The target is a YdhG-like domain-containing protein from Actinomycetes.

Target sequence: MGDVDKILEKGGALTRQVHELLLELFPDAVLTADDENIGYGTTTGYKGLKFTVAPFSGYVRLGIAGGAALDDPANLMQGTGKVHRHLKVRSAGQLADPALRDLLAAALE

Starting antibody Fv: VH: QVQLVQSGAEVKKPGASVKVSCKASGYTFTYYDMHWVRQAPGQGLEWMGYIDPEDGETNYHQNFKDRVTMTRDTSISTAYMELSRLRSDDTAVYYCARNRSAFSPWGELDPWGQGTTVTVSS VL: DIVMSQSPSSLSASVGDRVTITCKSSQSVYNEDWGQNSLAWYQQKPGKSPKLLIYWGDSLESGVPDRFSGSGSGTDFTLTISSLQPEDFATYYCQQGKTPITFGQGTKLEIK

Backbone model:
Amino acid sequence: MGDVDKILEKGGALTRQVHELLLELFPDAVLTADDENIGYGTTTGYKGLKFTVAPFSGYVRLGIAGGAALDDPANLMQGTGKVHRHLKVRSAGQLADPALRDLLAAALE
Amino acid sequence: QVQLVQSGAEVKKPGASVKVSCKASGYTFTYYDMHWVRQAPGQGLEWMGYIDPEDGETNYHQNFKDRVTMTRDTSISTAYMELSRLRSDDTAVYYCARNRSAFSPWGELDPWGQGTTVTVSS
Amino acid sequence: DIVMSQSPSSLSASVGDRVTITCKSSQSVYNEDWGQNSLAWYQQKPGKSPKLLIYWGDSLESGVPDRFSGSGSGTDFTLTISSLQPEDFATYYCQQGKTPITFGQGTKLEIK
Repeated sequence: MGDVDKILEKGGALTRQVHELLLELFPDAVLTADDENIGYGTTTGYKGLKFTVAPFSGYVRLGIAGGAALDDPANLMQGTGKVHRHLKVRSAGQLADPALRDLLAAALE
Repeated sequence: QVQLVQSGAEVKKPGASVKVSCKASGYTFTYYDMHWVRQAPGQGLEWMGYIDPEDGETNYHQNFKDRVTMTRDTSISTAYMELSRLRSDDTAVYYCARNRSAFSPWGELDPWGQGTTVTVSS
Repeated sequence: DIVMSQSPSSLSASVGDRVTITCKSSQSVYNEDWGQNSLAWYQQKPGKSPKLLIYWGDSLESGVPDRFSGSGSGTDFTLTISSLQPEDFATYYCQQGKTPITFGQGTKLEIK
């Protein structure tokens, strides 16, 4: 079982749905994983990283590298750092929000 | 099983160099930074630096910058730390330790190698 | 460098005791970019390498007994052992993960 598959299995359906959305938007993503996160980037590791996905009890944490520089008109992101942002996905309904897709697409530009 | 296995103990004279190896198994070697930490007898832990095994970039603590060289050989999943111009206060156990996270330069360390004792005496 | 101050430097305790060890950093170890504290606790027994107990300040590493717990935020952190066992006598270190990485000076926990 690959490292990515371990995270998907741990996280269940919601984590898989977030994963599949990210692959739809970023089909050429280089995937890596550690014990808690799947990473989606142009290379392995934190260099070139675009997104992370980590399952938690009750939500999936979606990390957005460079998110502090993105416009967020729907106010979806959380975090106070200078560079990165994140958001908590608590239901599949959040993944249907076109504002979320727009934000994730902007992070890839 | 994730494992770091280090080379054996070394006895050196002042002015010599030592090169310690750290062979990784059970995970993808290039995904995680490899750190080096030393511990003098009866003392605490002192971070020396890390290497990114994917591209070979290093970050050294200022105290070691002029004497330490960290390298790796990705074909055998092995990291190396070389410390030159040894002096008696370099006597310590030297550990390799993997960054727990693949996705942050901020790091908790897991796992650790078993340690390599380096003794520097005249 | 971020200075990590551990307290106490040593203590004696009996099996079954509740033990707390504190760690204070000279500046925040909170990783604002990812919303996590970069603070670890390690156990080290004589002649052995350190063993990770707690990561992100409060998260228990897999395989570590649940009598160990971590708490705190920003600059003030605590490791708690809720009911001390014979195998817990060791030296404990806190560590912050912001480069350059620094460790506390250690707390030696001895059998009373």

All the structures and binding effects described here come from computation, and none has been measured.

The first step puts asparagine in place of H:Asp33, a CDR-H1 residue that only grazes the target's Tyr46 (numbering is sequential along each chain; H: and L: mark the heavy and light chains, and target residues have no prefix). The variant outperforms the start in silico and becomes the current lead. The asparagine lies against Tyr46 and hydrogen-bonds to it, and H:Asp52 gains a bond to the same tyrosine. A neutral amide probably tolerates burial beside that ring better than a carboxylate does.

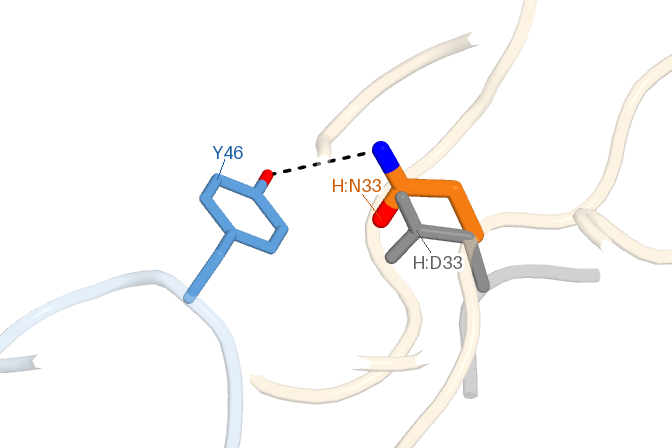
Asparagine in place of H:Asp33 beside Tyr46, with the old side chain gray, the new one orange and the target blue. Only one of the repeated predictions is pictured each time, with dashes for its possible hydrogen bonds; only those that persist from model to model count as bonds in the text.

Next, asparagine goes in place of H:Tyr31, which rests on Thr32 and Thr44; H:Asp52, which bonds to Tyr46 and pairs with Lys47; and L:Asp33, which holds the Gly81 to His84 loop. The predicted result is a draw, so the current lead stays. H:Asn31 keeps Thr32, H:Asn52 keeps the Tyr46 bond without the salt bridge, and L:Asn33 meets His84 backbone to backbone. New light-chain bonds to Thr80 and Lys82 may offset the losses.

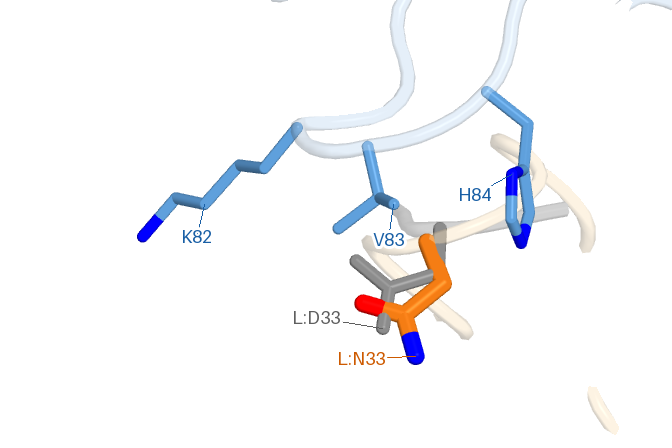
Asparagine in place of L:Asp33 near Lys82, Val83 and His84, with the old binder laid onto the new pose.

The third step tries leucine in place of H:Glu57, a salt-bridge partner of Lys47; glutamate in place of H:Ala102, whose backbone bonds to Asp34 and Tyr46; and arginine in place of L:Asp33, which bonds to the backbone of Lys82 and Val83. This underperforms badly in silico, yielding no reliable complex. An acid beside Asp34 and a cation facing backbone amides are both plausible culprits, but the effects cannot be separated.

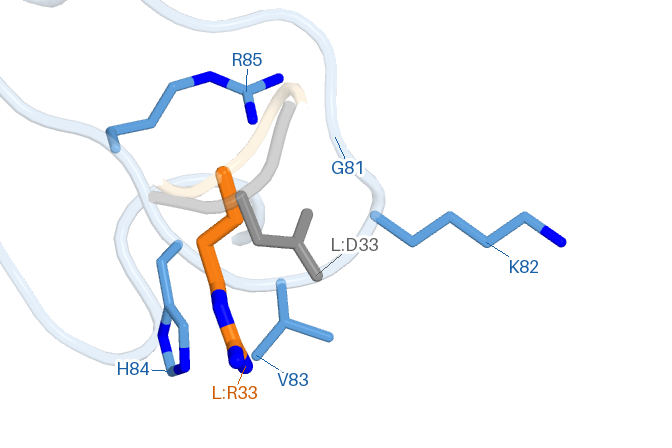
Arginine in place of L:Asp33 near Gly81 to Arg85, with the variant laid onto the earlier pose.

Tyrosine in place of H:Ser101 then comes with leucine in place of H:Ser104 and serine in place of L:Trp34. The first serine hydrogen-bonds to Asp34, the second brushes Tyr46, and the tryptophan leans on His84 while its backbone bonds to Arg61. In silico the combination underperforms by a wide margin, and its placement is uncertain. Crowding in CDR-H3, loss of the indole or both could be responsible.

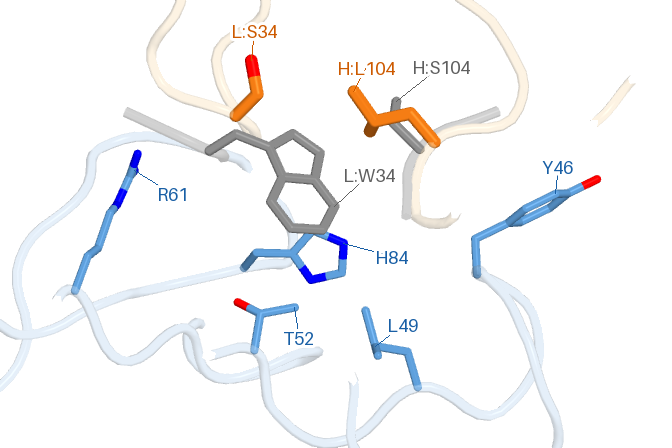
Serine in place of L:Trp34 and leucine in place of H:Ser104, with Tyr46, Leu49, Thr52, Arg61 and His84.

Leucine in place of L:Glu32 changes a CDR-L1 residue that touches and hydrogen-bonds to Thr80. The design underperforms the current lead in silico. Leucine lies against Lys82 instead, bonding through its backbone, and neighboring L:Asp33 trades its packing against His84 for a backbone bond. This spot may prefer a polar side chain.

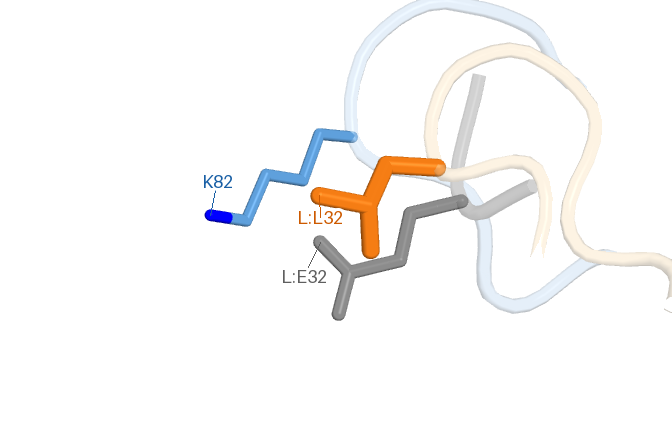
Leucine in place of L:Glu32 beside Lys82, with the old binder laid onto the new pose.

Glutamine goes in place of H:Tyr31, over Thr32 and Thr44. The prediction hardly moves, and the substitution is set aside. Glutamine reaches the same threonines, suggesting that they do not need an aromatic partner.

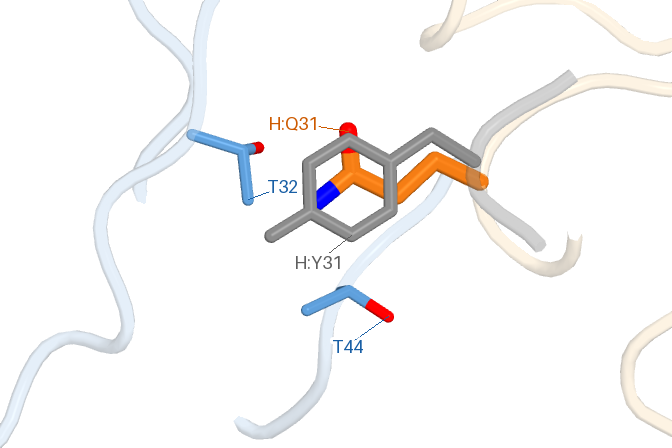
Glutamine in place of H:Tyr31, with Thr32 and Thr44.

The seventh step puts asparagine in place of H:Phe103, whose ring extends from CDR-H3 to sit among Thr32 to Asp34, Asn37 to Gly39, Gly45 and Leu49. The variant underperforms severely in silico, with no trustworthy binding mode. This substitution stands alone, so the loss belongs to it: a small amide presumably cannot cover the surface that the ring does.

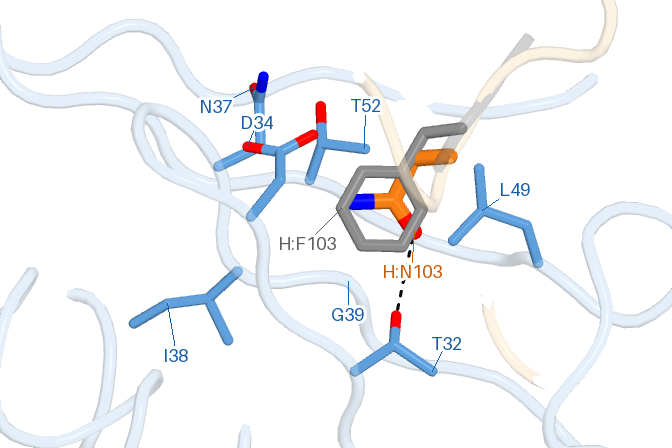
Asparagine in place of H:Phe103 among Thr32, Asp34, Asn37, Ile38, Gly39, Leu49 and Thr52.

In the light-chain framework, asparagine goes in place of L:Tyr55, which lies against Glu36 and hydrogen-bonds to it. The two designs come out level in silico, leaving the current lead unchanged. Asparagine makes no lasting target contact, so the tyrosine looks dispensable, perhaps because H:Arg100 also engages Glu36.

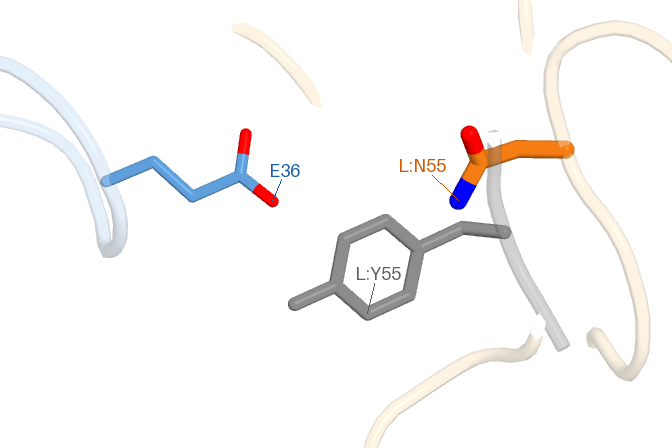
Asparagine in place of L:Tyr55 near Glu36.

The next step combines leucine in place of H:Asn33, the partner of Tyr46; histidine in place of H:Phe103, on the patch around Gly39; and glutamine in place of L:Glu32, the partner of Thr80. It roughly matches the current lead in silico and is not kept. Leucine still touches Tyr46, though the hydrogen bonds there are lost, and glutamine only skims Thr80 and Gly81. Histidine covers much of the phenylalanine's site and bonds to Thr32, Asp34 and the Gly39 backbone. A flat ring may be what that site chiefly needs.

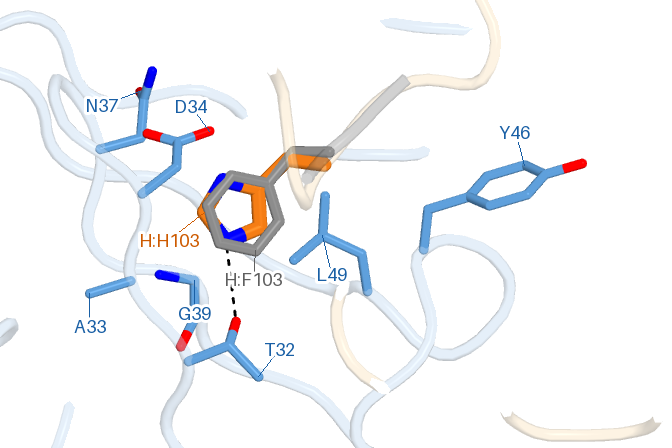
Histidine in place of H:Phe103, with Thr32 to Asp34, Asn37, Gly39, Tyr46 and Leu49.

Leucine in place of H:Glu54 alters a CDR-H2 residue in glancing contact with Thr44. This design outperforms the current lead in silico and replaces it. Leucine is just as marginal a neighbor of Thr44, so the contacts do not explain the gain. Removing a charge from a very acidic loop is one possible reason.

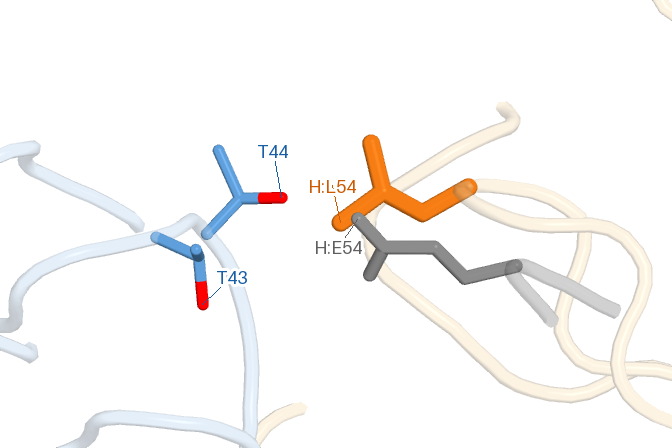
Leucine in place of H:Glu54 near Thr43 and Thr44.

Histidine then goes in place of H:Thr30, which has no persistent contact with the target. The computed outcome is essentially unchanged, and threonine stays. Histidine just reaches Thr44, apparently too lightly to matter.

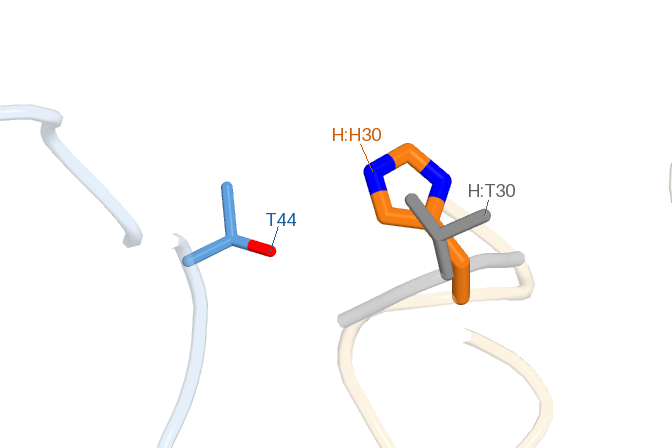
Histidine in place of H:Thr30 near Thr44.

The twelfth step puts asparagine in place of H:Asp52, which engages Tyr46 and Lys47, along with glutamine in place of H:Glu108 and serine in place of L:Pro100, neither in steady contact with the target. The variant outperforms in silico, and all three substitutions enter the current lead. H:Asn52 retains the Tyr46 bond and gives up the salt bridge, while H:Asp55 settles against Lys47. Less negative charge may suit this acidic target, or the loops may sit better, but no single substitution can claim the credit.

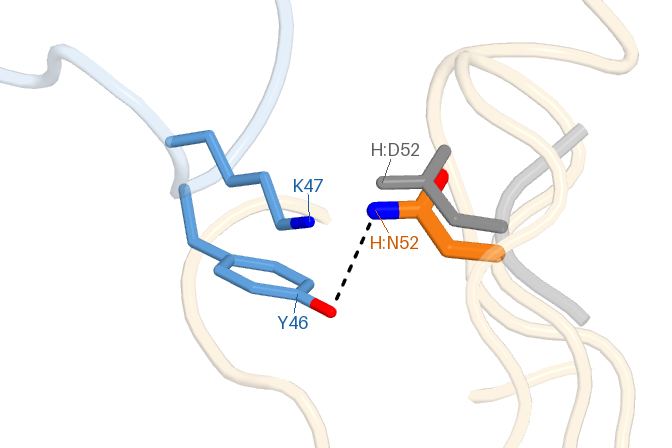
Asparagine in place of H:Asp52, with Tyr46 and Lys47.

Now come threonine in place of H:Ser101, at this point only brushing Asp34; tyrosine in place of H:Phe103, on the Gly39 patch; and glutamine in place of L:Trp34, against His84. Together they underperform in silico. Threonine bonds to Asp34 and tyrosine to Thr32, Ala33 and Gly39, but glutamine keeps only the backbone bond to Arg61, and H:Ala102 loses its close fit with Asp34. The extra hydrogen bonds seemingly fail to repay the lost packing.

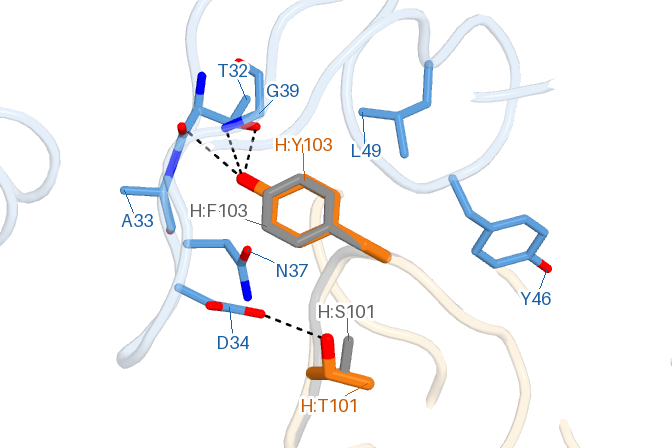
Tyrosine in place of H:Phe103 and threonine in place of H:Ser101, with Thr32 to Asp34, Asn37, Gly39, Tyr46 and Leu49.

Glycine in place of H:Tyr31, over the threonines, is joined by leucine in place of H:Asn33, on Tyr46, and threonine in place of H:Ala102, which spans Asp34 and Tyr46. The result underperforms heavily in silico. Glycine makes only faint contact, leucine leaves the target, threonine loses Asp34, and the H:Asn52 bond to Tyr46 and the L:Trp34 bond to Arg61 disappear. Since the same leucine is tolerated in the ninth step, suspicion falls more on the flexible glycine or the branched threonine.

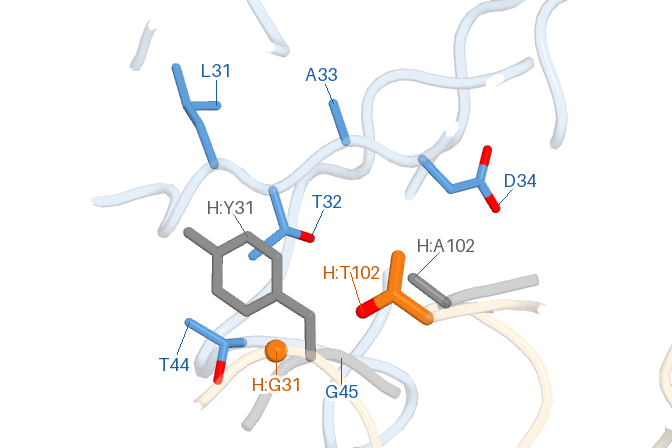
Threonine in place of H:Ala102 and glycine in place of H:Tyr31, with Leu31 to Asp34, Thr44 and Gly45.

Within CDR-H3, asparagine goes in place of H:Arg100, the salt-bridge partner of Glu36, and threonine in place of both H:Ala102, against Asp34, and H:Phe103, on the Gly39 patch. In silico the variant greatly underperforms, and no dependable complex emerges. Losing the ring could be enough, judging by the seventh step, though the other substitutions may contribute.

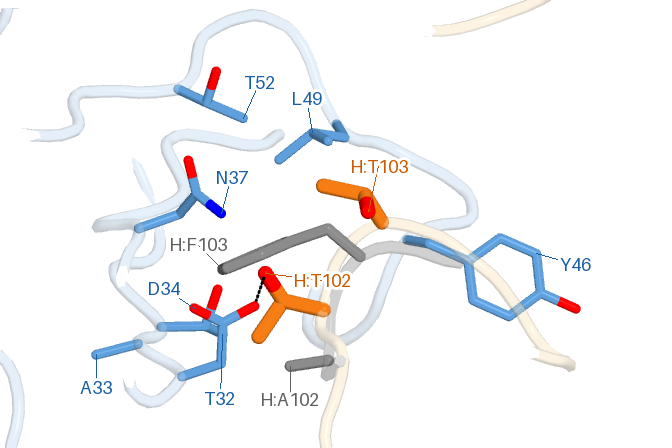
Threonine in place of H:Phe103 and H:Ala102, with Thr32 to Asp34, Asn37, Tyr46, Leu49 and Thr52.

The sixteenth step puts glutamate in place of H:Tyr31, on Thr32 and Thr44; aspartate in place of H:Glu57, paired with Lys47; and aspartate in place of L:Asn31, which has no stable target contact. It outperforms the current lead in silico and is carried forward. H:Glu31 touches the same threonines, H:Asp57 keeps the salt bridge, L:Asp31 still has no partner, and L:Tyr55 loses its bond to Glu36. These contacts reveal neither why the design improves nor which substitution matters.

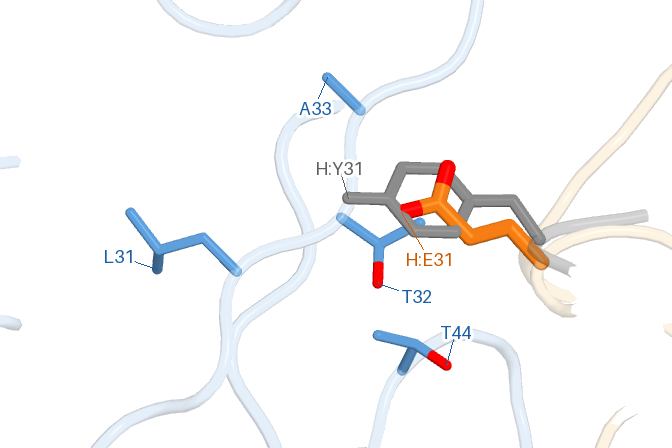
Glutamate in place of H:Tyr31, with the target's Leu31, Thr32, Ala33 and Thr44.

That design is the best of the run and far outperforms the start in silico, with a confidently predicted interface. It carries H:Glu31, H:Asn33, H:Asn52, H:Leu54, H:Asp57, H:Gln108, L:Asp31 and L:Ser100.

Final sequence: VH: QVQLVQSGAEVKKPGASVKVSCKASGYTFTEYNMHWVRQAPGQGLEWMGYINPLDGDTNYHQNFKDRVTMTRDTSISTAYMELSRLRSDDTAVYYCARNRSAFSPWGQLDPWGQGTTVTVSS VL: DIVMSQSPSSLSASVGDRVTITCKSSQSVYDEDWGQNSLAWYQQKPGKSPKLLIYWGDSLESGVPDRFSGSGSGTDFTLTISSLQPEDFATYYCQQGKTSITFGQGTKLEIK

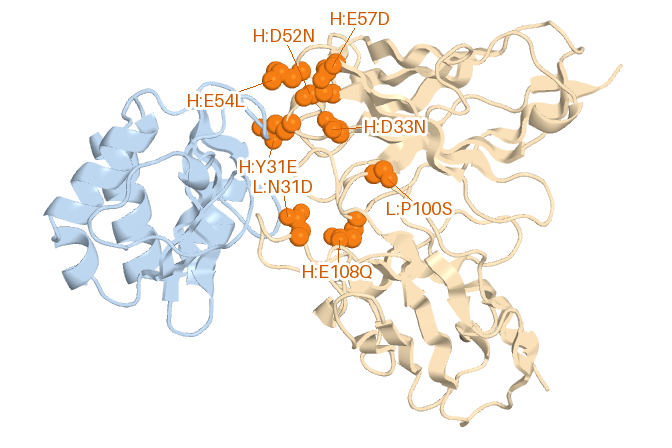
The whole final complex, with the target pale blue, the binder pale orange and side chains that differ from the start as orange spheres.

The predictions favor an interface centered on CDR-H3, with a flat ring at H:103 on the patch formed by Thr32, Asn37, Gly39 and Leu49. Phenylalanine serves well, and histidine is tolerated in one combination. Beside it, the best design keeps small H:Ala102, whose backbone links Asp34 and Tyr46, and H:Arg100 opposite Glu36. Tyr46 favors an amide over an acid at H:33 and accepts another at H:52, while acids at H:55 and H:57 meet Lys47. Leucine is preferred to glutamate at H:54. On the light chain, L:Asp33 and L:Trp34 hold the region around His84, and L:32 seems best kept polar. H:30 and L:55 allow some freedom, as does H:31, where several side chains can reach Thr32.

The clearest things to avoid are a small polar residue at H:103 and, less severely, leucine at L:32. Enlarging H:Ala102, replacing L:Trp34 and putting arginine at L:33 also look unfavorable, although those warnings rest only on combined substitutions.